# An antibody Fv against a Bacteroidota copper chaperone

The starting design is an antibody Fv, a pair of heavy and light variable domains, with no settled way of sitting on its target: the prediction cannot place it with confidence. The target is a copper chaperone from Bacteroidota, or possibly one domain of that protein.

Target sequence: MDALPQKTVLIFKTNIKHHDDVSVVTPLLNQTHGIHQWNVATDDVDKVLRIETFQLQADEIINLINSAGYHCEEFLY

Starting design: VH: DVKLVESGGGLVKLGGSLKLSCAASGFAFGWIPMSWVRQTPEKRLELVAVIDPVGYEAYYPDTVKGRFTISRDNAQNTLYLQMSSLKSEDTALYYCARGPISKENGRYYWGQGTTLTVSS VL: DVVMTQTPLSLPVSLGDQASISCRSSQSLVDSKGNNYLHWYLQKPGQSPKLLIYKASNRASGVPDRFSGSGSGTDFTLKISRVEAEDLGVYFCSQTLQKPQTFGGGTKLEIK

Every structure and every effect on binding described here is a computed estimate, and none has been measured. Residues are numbered sequentially along each chain, without an antibody numbering scheme. Binder residues are marked heavy or light, and each trial is built on, and compared with, the best design so far, called the current lead.

## Heavy position 32 and light CDR3

The first trial is heavy I32→R, in CDR1, and after this substitution the predicted affinity for the target is higher. With isoleucine there is no dependable pose in which to read contacts. With arginine the Fv finds one, and heavy R32 forms salt bridges to D44 and D46 in a loop of the target. A long, positively charged side chain can reach two neighboring carboxylates, whereas isoleucine offers them nothing, and this pairing probably anchors the complex. The variant becomes the current lead.

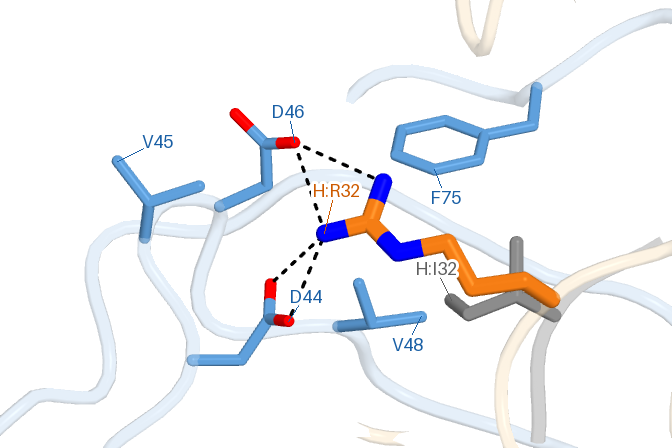
Heavy I32→R beside target D44, V45, D46, V48 and F75, with the old side chain in gray, the new one in orange and the target's residues in blue. Each close-up shows one of several predicted models, with close polar atoms joined by dashes; a bond that most other predictions lack is treated as absent in the text.

The binder bearing light K99→W, in CDR3, is predicted to hold the target far less well than the current lead. The lysine lies against Y77, the target's last residue, but with tryptophan the complex can no longer be placed reliably. A rigid double ring may not fit where a flexible chain does, and the lost positive charge may also matter so near the target's C-terminus. Lysine stays.

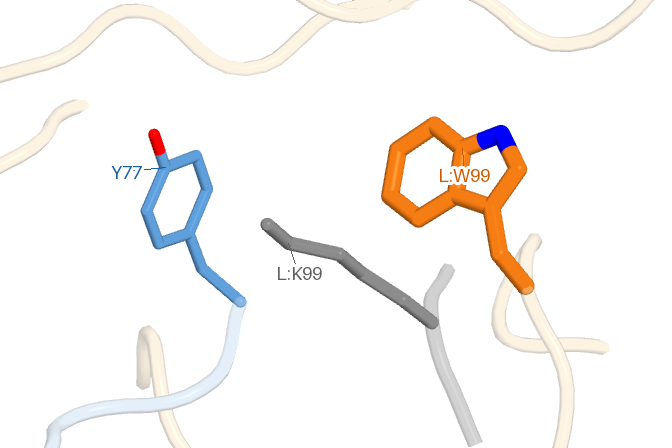
Light K99→W near target Y77, with the variant laid onto the earlier design's pose.

## Heavy CDR2 and its neighbors

For heavy D52→Y, the computed verdict is that binding is much worsened. Although charged, the aspartate makes its contacts by nestling against target V9 and Y77. Tyrosine might seem a natural partner for those two, yet it leaves the pose unresolved. One plausible reading is that the space suits only a short side chain. The substitution is dropped.

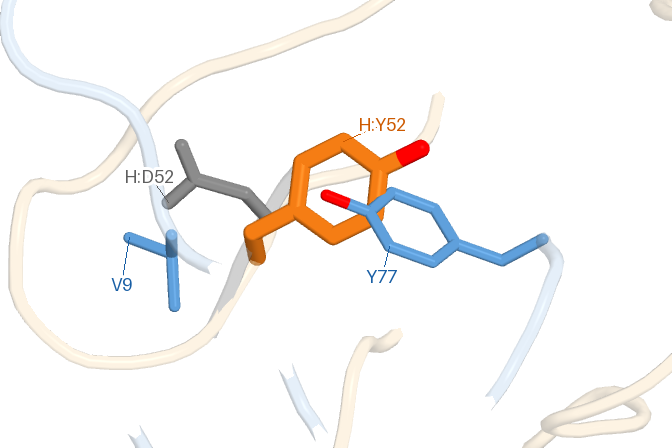
Heavy D52→Y near target V9 and Y77, with the variant laid onto the earlier design's pose.

The call for heavy G30→N + heavy R32→H + heavy V54→I + light L97→F is that predicted binding is sharply down. In the current lead, the backbone of heavy G30 hydrogen-bonds to target R50, heavy R32 holds the two aspartates, and heavy V54 rests against target V9, R50 and E52. Light L97 has no lasting contact. The variant has no trustworthy pose, and with three contact positions altered together, the loss cannot be assigned to any one. None of the four is kept.

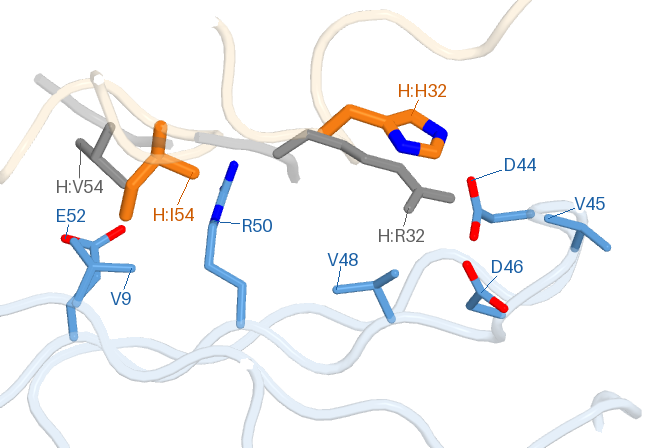
Heavy V54→I and heavy R32→H among target V9, D44, V45, D46, V48, R50 and E52, with the variant laid onto the earlier design's pose.

After heavy P33→Y + heavy V50→Y + heavy V54→F + heavy Y56→I, the modelled affinity is far lower. Beforehand, heavy P33 touches target I11 and Y77, heavy V50 also meets Y77, and heavy V54 covers V9, R50 and E52. Heavy Y56 hydrogen-bonds to target K7 and E52 while lying across both and V9. Afterward no convincing arrangement remains. Three small residues become aromatic, which could crowd the surface, and isoleucine cannot supply the tyrosine's side-chain hydrogen bonds. Either effect could be responsible, and the current lead is unchanged.

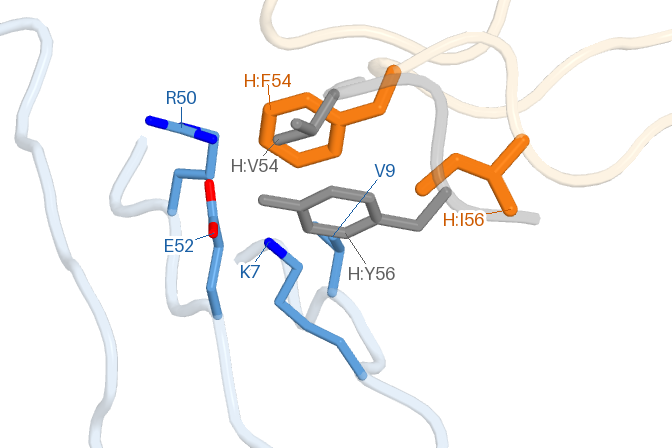
Heavy V54→F and heavy Y56→I with target K7, V9, R50 and E52.

## Heavy positions 31 and 32

The binder bearing heavy W31→F, in CDR1, is expected to grip the target far better than the current lead. Tryptophan lies on a strand surface formed by target N39, V40, A41, V48 and R50, with hydrogen bonds to the backbone of N39 and V48. Phenylalanine covers the same five residues without those bonds, so the contacts alone do not explain the gain. The smaller, wholly nonpolar ring may simply seat more comfortably. This design, with heavy F31 and R32, becomes the current lead.

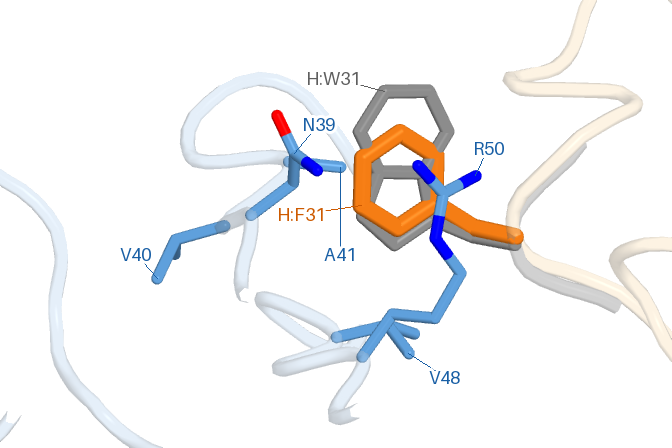
Heavy W31→F against target N39, V40, A41, V48 and R50.

With heavy R32→H on its own, the predicted verdict is a large loss of binding. The salt bridges to target D44 and D46 give way to a hydrogen bond with D44 alone, and elsewhere light K99 loses touch with target Y77. Histidine is shorter than arginine and mostly uncharged at neutral pH. Together with the isoleucine result, this suggests that the acidic loop calls for both reach and positive charge. Arginine is retained.

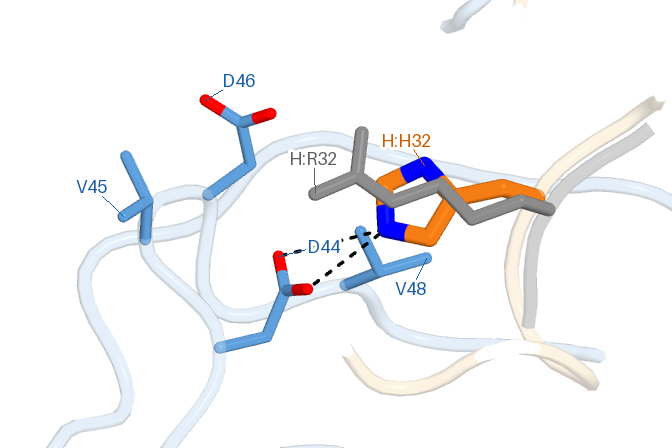
Heavy R32→H with target D44, V45, D46 and V48.

## Around target Y77 and along heavy CDR1

For heavy D52→V, the computed call is that binding is far down. The aspartate's contacts with target V9 and Y77 are replaced by an uncertain pose. Valine is small, so bulk alone cannot account for both this result and the tyrosine one. Aspartate may also help shape CDR2 through its carboxylate, as it often does in turns, although its target contacts do not show this. It stays in place.

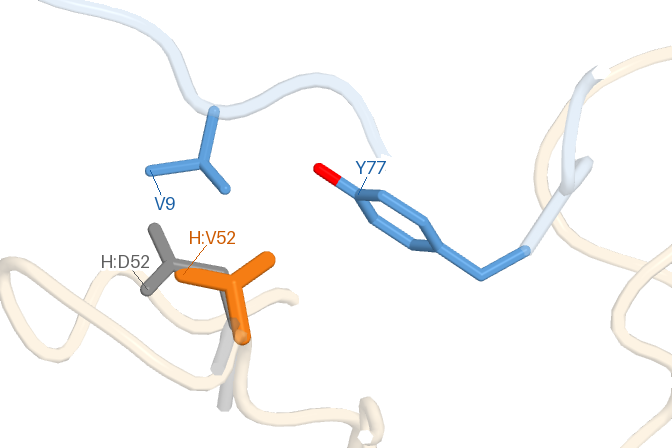
Heavy D52→V with target V9 and Y77.

After heavy P33→M, the predicted affinity is much lower. Proline in this CDR1 position meets both target I11 and Y77, while methionine keeps only Y77, and heavy D52 loses its own contact with that tyrosine. The compact proline ring probably fits between the two target residues and restrains the backbone next to heavy F31 and R32, services a flexible chain would not provide. Proline is kept.

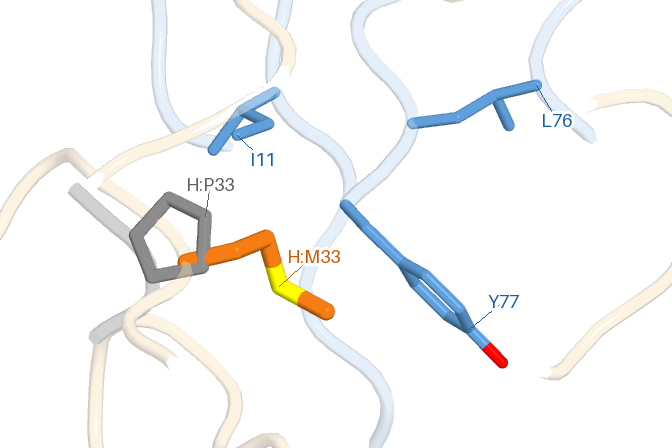
Heavy P33→M with target I11, L76 and Y77.

The binder bearing heavy A28→N is predicted to hold the target about as well as the current lead. Alanine only grazes target A41 and D44, and asparagine brushes the same pair plus D43. Some contacts appear elsewhere: heavy V50 with target Y77, heavy I101 with target D46, and a hydrogen bond from light Q101 to the backbone of target L76. They bring no clear benefit. Heavy position 28 seems to lie on the rim, where either small residue serves, and the current lead keeps its alanine.

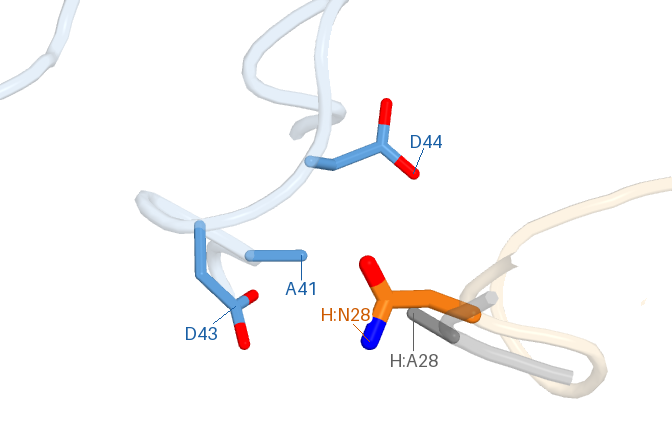
Heavy A28→N with target A41, D43 and D44.

For heavy F31→W + heavy R32→I + heavy P100→T + heavy R107→D, the modelled verdict is that binding is greatly worsened. The first two substitutions restore the starting residues, giving up the phenylalanine on the strand surface and the salt bridges to target D44 and D46. In CDR3, heavy P100 had only skimmed target L76 and Y77, and heavy R107 had no persistent contact. Like the starting design, this variant cannot be placed with confidence. The two reversions could well suffice, so little is learned about the CDR3 changes. The set is discarded.

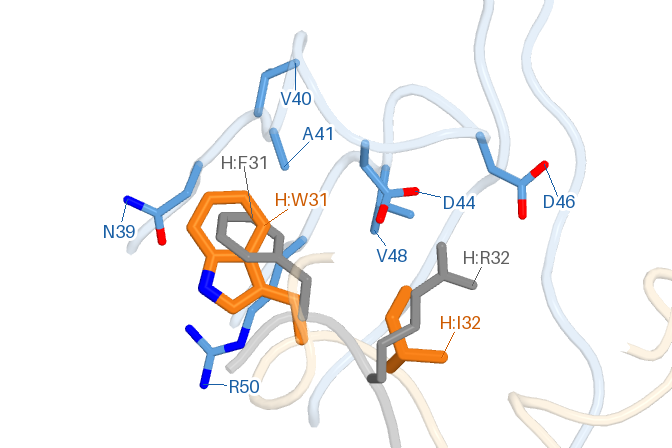
Heavy F31→W and heavy R32→I with target N39, V40, A41, D44, D46, V48 and R50.

The call for heavy F31→Q is a steep fall in predicted binding. Glutamine hydrogen-bonds to target N39, R50 and the backbone of V48, but of the five residues that phenylalanine covers, it lies closely against only A41 and V48. Both tryptophan and glutamine thus offer hydrogen bonds here, and both fare worse than phenylalanine. The likely lesson is that this patch rewards a well-sized nonpolar face more than polar bonds, which must compete with water. Phenylalanine remains.

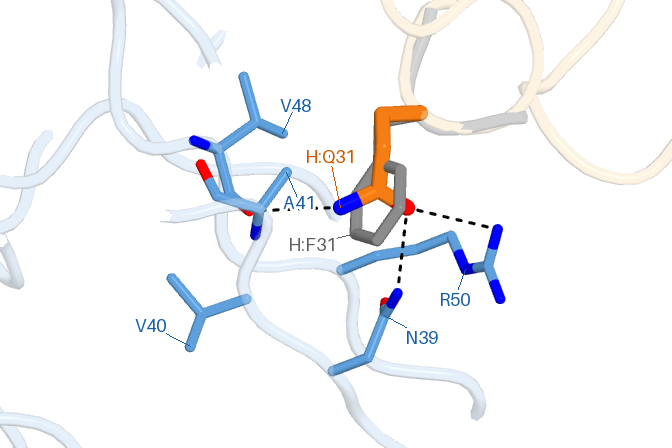
Heavy F31→Q against target N39, V40, A41, V48 and R50.

After heavy P33→V, the expected affinity is lower, though the drop is smaller than with methionine. Valine likewise keeps target Y77 and loses I11, and heavy D52 again parts from Y77. Heavy V50 and P100 gain contact with that tyrosine without making up the difference. A compact side chain appears to be the milder replacement, but of the three residues compared singly, only proline engages I11. The current lead stands.

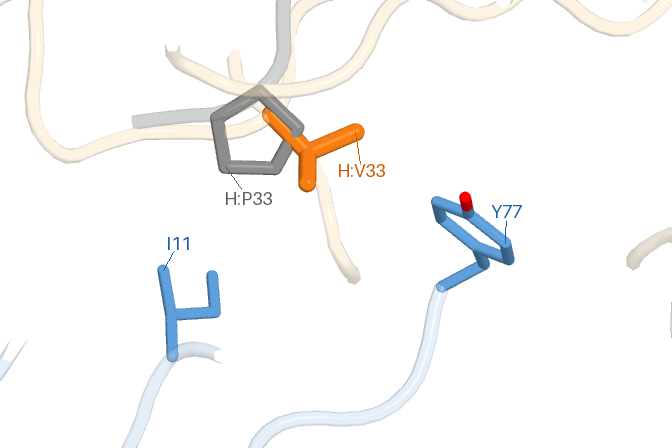
Heavy P33→V with target I11 and Y77.

## Heavy CDR2 and the CDR3 loops

The binder bearing heavy D52→L + heavy P53→Y + heavy Y56→T + heavy P100→Y is predicted to bind far more weakly than the current lead. Heavy D52 and P53 normally sit together on target V9 and Y77, with P53 also reaching I11. Heavy Y56 supplies the hydrogen bonds to target K7 and E52, and heavy P100 lightly touches L76 and Y77. The variant yields no reliable pose. Losing the aspartate fits the earlier results at that position, but replacing two prolines and shortening the tyrosine could also contribute. None is carried forward.

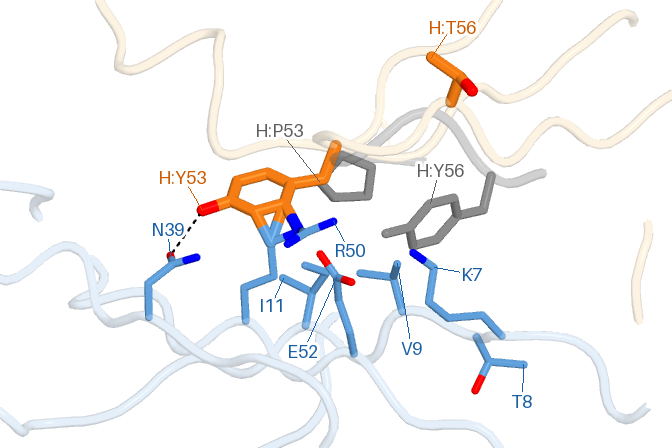
Heavy P53→Y and heavy Y56→T with target K7, T8, V9, I11, N39, R50 and E52.

For heavy E57→Q + heavy N105→T + heavy Y108→G + light K99→R, the computed verdict is that binding is improved. In CDR2, heavy E57 touches and hydrogen-bonds to target Q6, whereas the glutamine bonds to the backbone of K7. Light K99 rests against target Y77, whereas the arginine hydrogen-bonds to its backbone. Heavy positions 105 and 108 have no stable target contact before or after.

Heavy CDR3 nevertheless changes its contacts: P100 now meets target I11 and F75, and S102 hydrogen-bonds to target D46. Meanwhile heavy P53 loses I11 and heavy I101 loses F75. The gain might come from the new backbone bonds, from a resettled CDR3, or from removing a negative charge opposite an acidic target. No substitution is isolated, so the credit belongs to the set, and all four are kept.

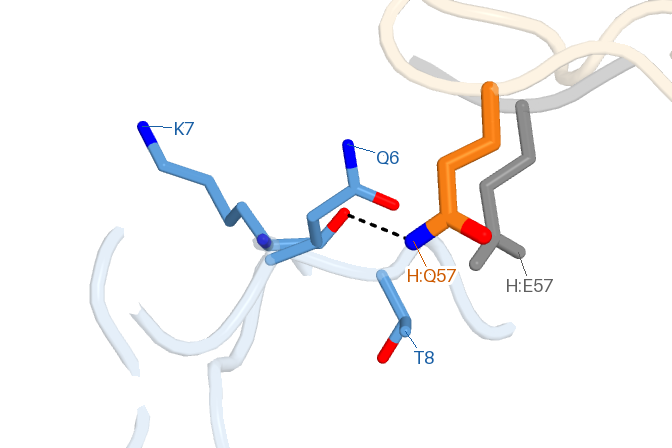
Heavy E57→Q with target Q6, K7 and T8.

## What the target asks of a binder

The best design overall carries heavy W31→F + heavy I32→R + heavy E57→Q + heavy N105→T + heavy Y108→G + light K99→R. It is predicted to bind far better than the starting design, through a confidently modelled interface.

Final design: VH: DVKLVESGGGLVKLGGSLKLSCAASGFAFGFRPMSWVRQTPEKRLELVAVIDPVGYQAYYPDTVKGRFTISRDNAQNTLYLQMSSLKSEDTALYYCARGPISKETGRGYWGQGTTLTVSS VL: DVVMTQTPLSLPVSLGDQASISCRSSQSLVDSKGNNYLHWYLQKPGQSPKLLIYKASNRASGVPDRFSGSGSGTDFTLKISRVEAEDLGVYFCSQTLQRPQTFGGGTKLEIK

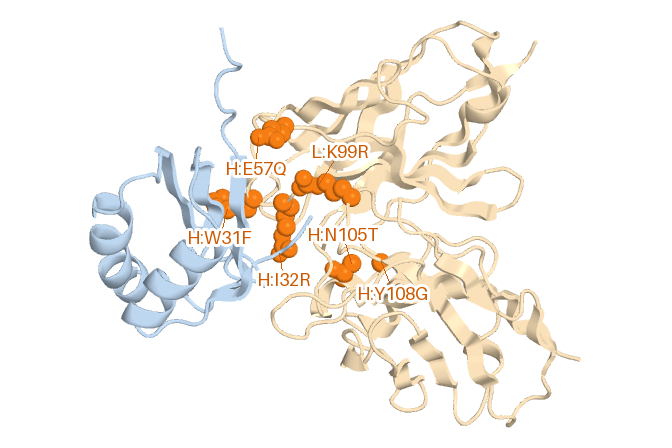
The whole final complex, with the target in pale blue, the binder in pale orange and the side chains that differ from the start as orange spheres.

The predictions favor an interface built on three consecutive residues of heavy CDR1. Position 31 does best with phenylalanine, a nonpolar ring over target N39, V40, A41, V48 and R50. Position 32 does best with arginine, whose charge spans target D44 and D46. Position 33 does best with proline, set against target I11 and Y77.

In heavy CDR2, they favor keeping aspartate at position 52, beside target V9 and Y77. Heavy P53 and V54 continue the cover over V9, and heavy Y56 bonds to K7 and E52, though these three were changed only in groups. Heavy Q57 and light R99 provide hydrogen bonds to the target's backbone, with support only as part of a set. Around this core, heavy P100 and S102 meet target F75, heavy E104 meets V45 and light Y37 meets L76. Light K33 and K55 form salt bridges with target D59 and E73, contacts that no trial tests.

The predictions argue against glutamine or the larger tryptophan at heavy 31, and against isoleucine or histidine at heavy 32. They also disfavor replacing heavy P33, putting hydrophobic residues at heavy 52, or putting tryptophan at light 99. On this surface, matched charge and a snug fit appear to count for more than added bulk or extra hydrogen bonds alone.